Mutating a nanobody against a HEPN domain-containing protein

The target, a bacterial HEPN domain-containing protein: MDYKEVVMYWKKTAEHDFDTMLGLKKLKRYSDCLFFGHIVLEKILKALVVKITKKQSPRIHDLVRLHDLAKLNLSEEYILFLKEVNNFNIATRYPDFKLQFYQVCTRDFTEGYYKRIVALYEMLCQKLK

The starting nanobody: DVQLVESGGGLVQAGGSLRLSCAASGFTSDSDIMYWGRQAPGKGREWVSGIMSSGVTLAYASSVKGRFTISRDNAKNTLYLQMNNLKPEDTALYYCARIVQGDDDKIYWGQGTQVTVSS

The site is mostly helical. The binder's CDR1 lies near target Lys83, Asn86 and Ile90, CDR2 reaches Asn87, Phe101 and Phe109, and CDR3 meets Arg93 and the loop residues His61, Tyr94 and Phe97. Numbering is sequential along each chain, not by antibody convention. All structures are models, and every binding outcome is a prediction drawn from them, not a measurement.

Round 1. Does the binder mutation S54D leave binding intact?

Result: No, it is predicted to impair binding. Ser54 in CDR2 rests against target Glu84. The variant has no reliable pose, but repulsion between two neighbouring carboxylates is a plausible cause. Serine stays.

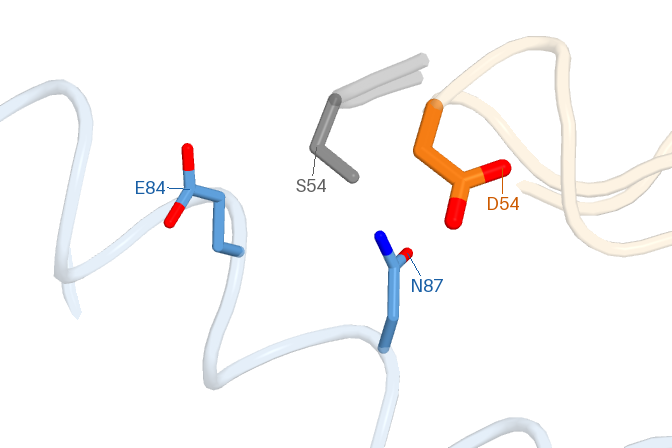
S54D near target Glu84 and Asn87, with the old side chain gray, the new one orange and target residues blue. In every panel, a dashed line is a polar contact in that particular model; the text follows the consensus of the predictions, so the two can differ.

Round 2. What consequence do S31G and M52F have for binding?

Result: Predicted binding becomes weaker. Ser31 in CDR1 hydrogen-bonds to target Asn86, and Met52 in CDR2 lies against target Asn87 and Phe101. The variant cannot be placed with confidence. Glycine lacks the hydroxyl, and a rigid ring may fit worse than flexible methionine, so either could be responsible. Both are dropped.

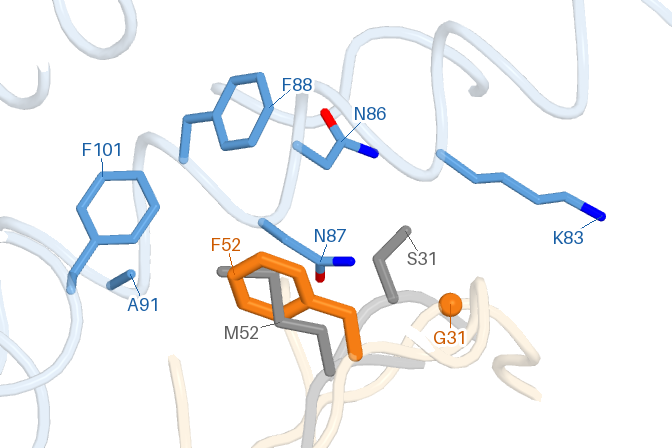
S31G and M52F with target Asn86, Asn87 and Phe101.

Round 3. What is the verdict on L58F with A59H?

Result: Roughly neutral, as modelled. In CDR2, Leu58 touches target Phe101, while Phe58 also reaches Phe97, Gln100 and Val104. Binder Ala59 touches target Gln100 and Gln103, while His59 keeps only Gln103. The wider aromatic contact brings no net gain in this pairing, and the starting design stands.

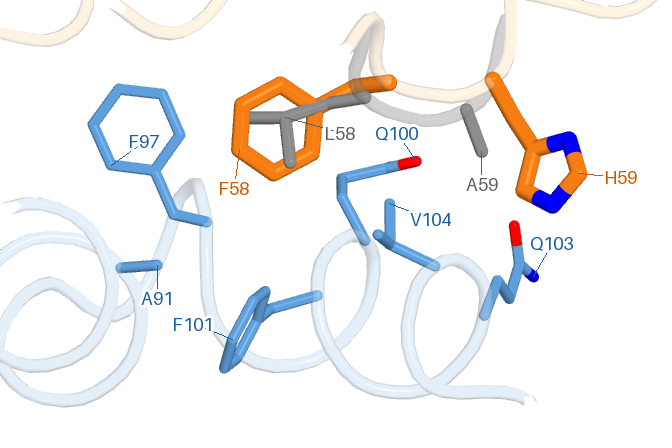
L58F and A59H with target Phe97, Gln100, Phe101, Gln103 and Val104.

Round 4. True or false: the D32M variant is expected to bind less tightly than the best design so far.

Result: True. Asp32 in CDR1 only grazes target Asn87 and Ile90, and the variant yields no dependable complex, so the contacts do not explain the loss. The aspartate, which is retained, may help shape its loop.

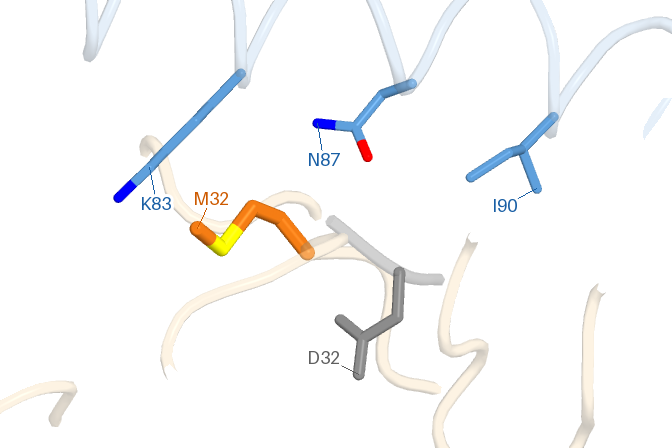
D32M with target Lys83, Asn87 and Ile90.

Round 5. Is the variant with I33H and D105I predicted to bind more strongly?

Result: No, it appears to bind more weakly. Ile33 in CDR1 sits on hydrophobic target Ile90, Ala91 and Phe97. Asp105 in CDR3 forms a salt bridge with target Arg93 and hydrogen bonds with Tyr94. The new pose is uncertain, but a polar ring on that patch or the loss of the charge pair could hurt. Neither mutation is kept.

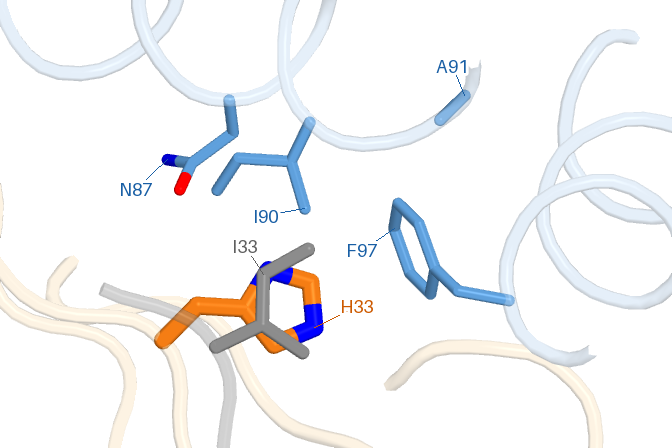
I33H with target Ile90, Ala91 and Phe97.

Round 6. Do A59Y and I99P leave binding intact?

Result: No, together they impair predicted binding. Binder Ala59 meets target Gln100 and Gln103, and Ile99 in CDR3 nestles among target Ile90, Tyr94 and Phe97. No convincing pose emerges. Tyrosine may be too bulky, or proline may distort the base of CDR3. The pair is discarded.

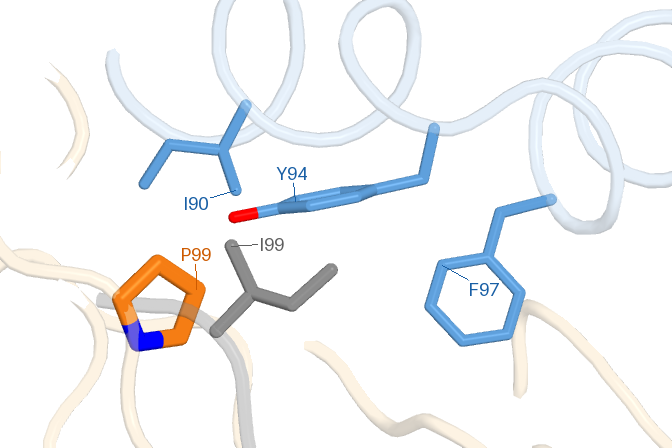
I99P with target Ile90, Tyr94 and Phe97.

Round 7. What do T57P and I99V do to binding?

Result: Little; predicted binding is about unchanged. Pro57 in CDR2, like threonine, only brushes target Val104. Binder Val99 is a carbon smaller than isoleucine but still reaches target Ile90, Tyr94 and Phe97. The starting nanobody remains the best design so far.

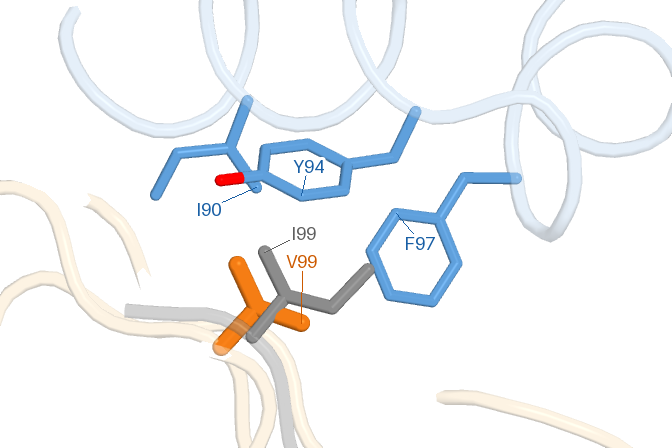
I99V with target Ile90, Tyr94 and Phe97.

Round 8. What is the verdict on V56N?

Result: Detrimental, by prediction. Val56 in CDR2 leans on target Phe109. The variant has no trustworthy pose, but a polar amide is probably a poorer partner for that ring than valine's methyl groups. Valine stays.

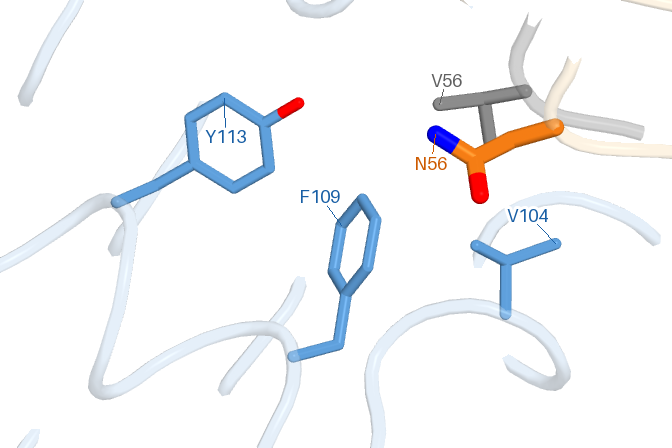
V56N with target Val104, Phe109 and Tyr113.

Round 9. True or false: S31P with I33L is expected to bind less tightly than the best design so far.

Result: True. The placement is unresolved, but proline cannot supply the hydroxyl that binder Ser31 offers target Asn86, and it constrains CDR1. Leu33 stays hydrophobic, though its different branching may fit target Ile90, Ala91 and Phe97 less well. The effects cannot be separated, and both mutations are dropped.

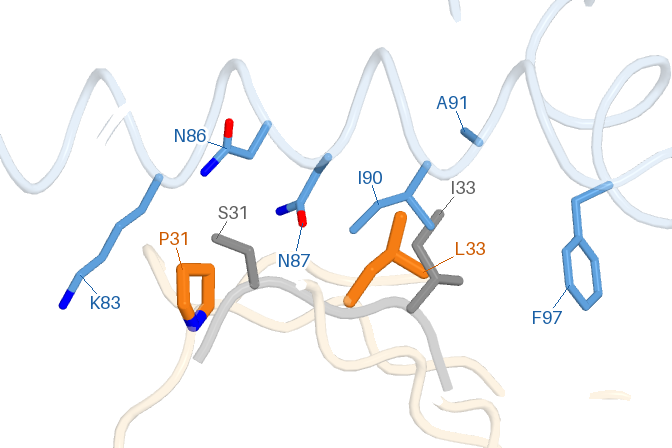
S31P and I33L with target Asn86, Ile90, Ala91 and Phe97.

Round 10. Is the variant with Q101Y and D105V predicted to bind more strongly?

Result: No, it appears to bind more weakly. Gln101 in CDR3 hydrogen-bonds to the backbone of target His61 and touches Asp62, Asn86 and Ile90. Modelling settles on no firm pose. Tyrosine may crowd that spot, and valine cannot replace binder Asp105 in the salt bridge to target Arg93. Neither is carried forward.

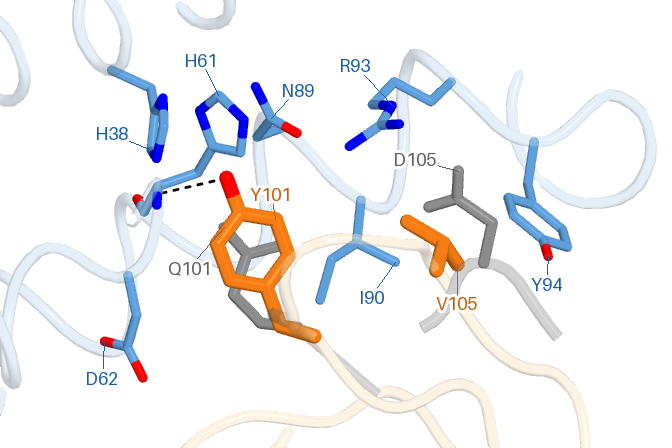
Q101Y and D105V with target His61, Asp62, Ile90, Arg93 and Tyr94.

Round 11. Does I99V alone leave binding intact?

Result: Yes, and it improves predicted binding. Val99 keeps the contacts with target Ile90, Tyr94 and Phe97, and binder Tyr35 now touches target Asp96. The smaller side chain may let the surfaces settle closer together, and the comparison with round 7 suggests that T57P cancels the benefit. This variant becomes the best design so far.

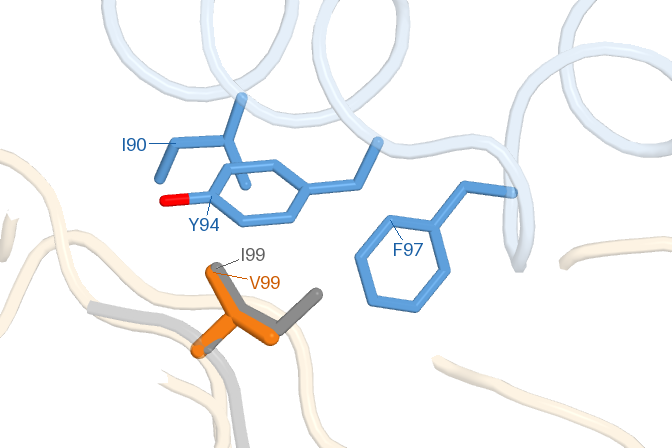
I99V among target Ile90, Tyr94 and Phe97.

Round 12. What consequence does adding A59H and K106W have?

Result: Predicted binding becomes weaker. Binder Ala59 now touches only target Gln100, and Lys106 in CDR3 scarcely reaches target Tyr94. With no credible new pose, the contacts leave the cause open. His59 is tolerated alongside L58F in round 3, which casts suspicion on the bulky tryptophan without isolating it. Both are left behind.

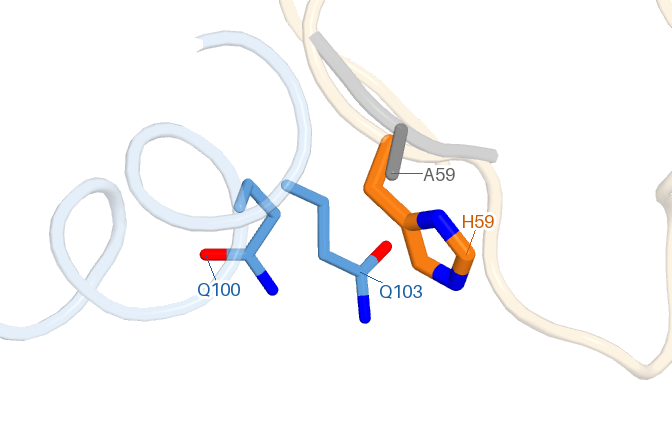
A59H with target Gln100 and Gln103.

Round 13. What is the verdict on V99A with I107A?

Result: Beneficial, as modelled. In CDR3, Ala99 gives up target Ile90 but keeps Tyr94 and Phe97. Binder Ile107 only skims target Asp96, and Ala107 lightly touches both Asp96 and Tyr94. Nearby, the backbone of binder Val100 gains a hydrogen bond to target Tyr94, while binder Gln101 gains one to target Asn89 and loses contact with Asp62. Less bulk may let the loop reseat, though neither alanine can be credited alone. Both are carried forward.

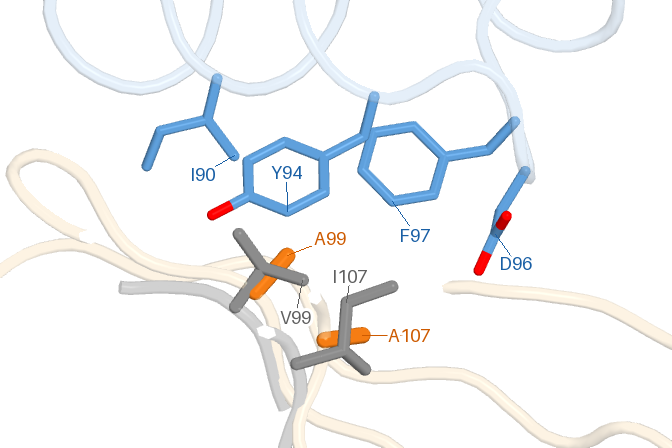
V99A and I107A with target Ile90, Tyr94, Asp96 and Phe97.

Round 14. True or false: D30N with A59S is expected to bind less tightly than the best design so far.

Result: False; it is predicted to bind more tightly. Asp30 in CDR1, salt-bridged to target Lys83 at the start, by now merely touches it. Asn30 keeps that contact, reaches target Val64 and hydrogen-bonds to Asp62, which an aspartate would tend to repel. Binder Ser59 still meets target Gln100 and adds a hydrogen bond to Gln103, while binder Asp105 gains packing against target Arg93. Either new hydrogen bond could contribute, and both mutations are kept.

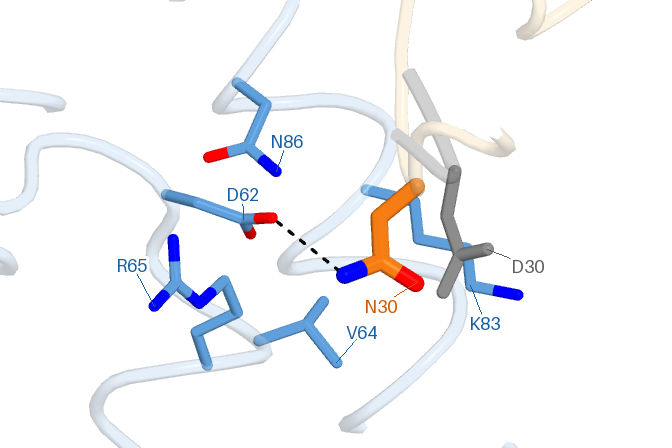
D30N with target Asp62, Val64 and Lys83.

Round 15. Is the variant with S31G and D105I predicted to bind more strongly?

Result: No, it appears to bind more weakly. Gly31 loses serine's hydrogen bonds to target Asn86 and the Lys83 backbone. Ile105 lies against target Ile90 and Arg93 but forfeits the salt bridge. Binder Val100 also loses its bond to target Tyr94, and binder Gln101 its bonds to target His38 and His61. New backbone hydrogen bonds from binder Asn30 and Asp32 to target Asn86 and Asn87, respectively, apparently do not compensate. The pair is dropped.

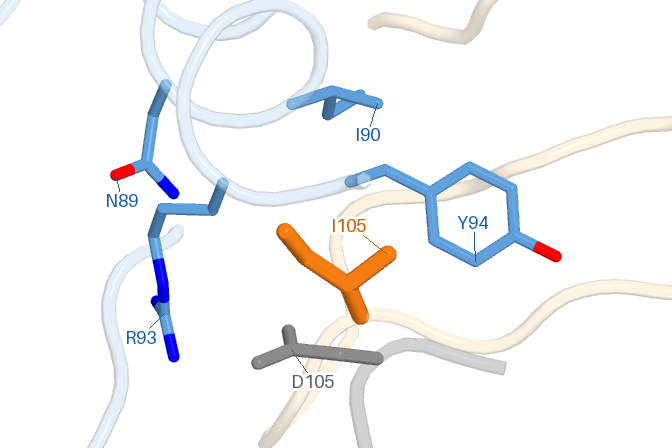
D105I with target Asn89, Ile90, Arg93 and Tyr94, the old binder laid onto the new pose.

The best design overall carries D30N, A59S, I99A and I107A. It is predicted to bind far better than the start, with moderate confidence in the modelled interface.

Its sequence: DVQLVESGGGLVQAGGSLRLSCAASGFTSNSDIMYWGRQAPGKGREWVSGIMSSGVTLSYASSVKGRFTISRDNAKNTLYLQMNNLKPEDTALYYCARAVQGDDDKAYWGQGTQVTVSS

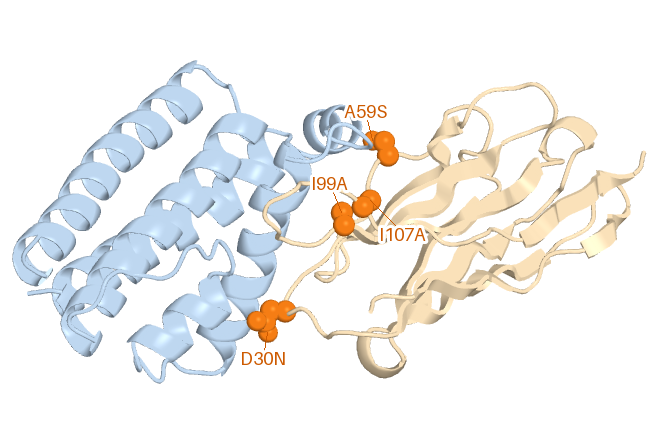
The whole final complex, with the target pale blue, the binder pale orange and side chains that differ from the start as orange spheres.

Against this target, the predictions favor a hydrophobic centre with polar partners around it. Binder Ile33, Tyr35, Trp47, Met52 and Leu58 cover target Ile90, Phe97 and Phe101, and nonpolar Val56 meets target Phe109. Small side chains are favored at binder position 99 and, at least in combination, at 107. The preferred polar set is binder Asn30 for target Asp62, Ser31 for Asn86, Ser53 for Asn87, Ser59 for Gln103, Gln101 for His61 and Asn89, and acidic Asp105 for Arg93.

In the binder, the predictions disfavor aspartate at 54, asparagine at 56 and methionine at 32. On the weaker evidence of paired mutations, they also discourage replacing Ser31, Ile33 or Asp105, putting proline in the binding loops, and placing aromatic rings at 52, 101 or 106.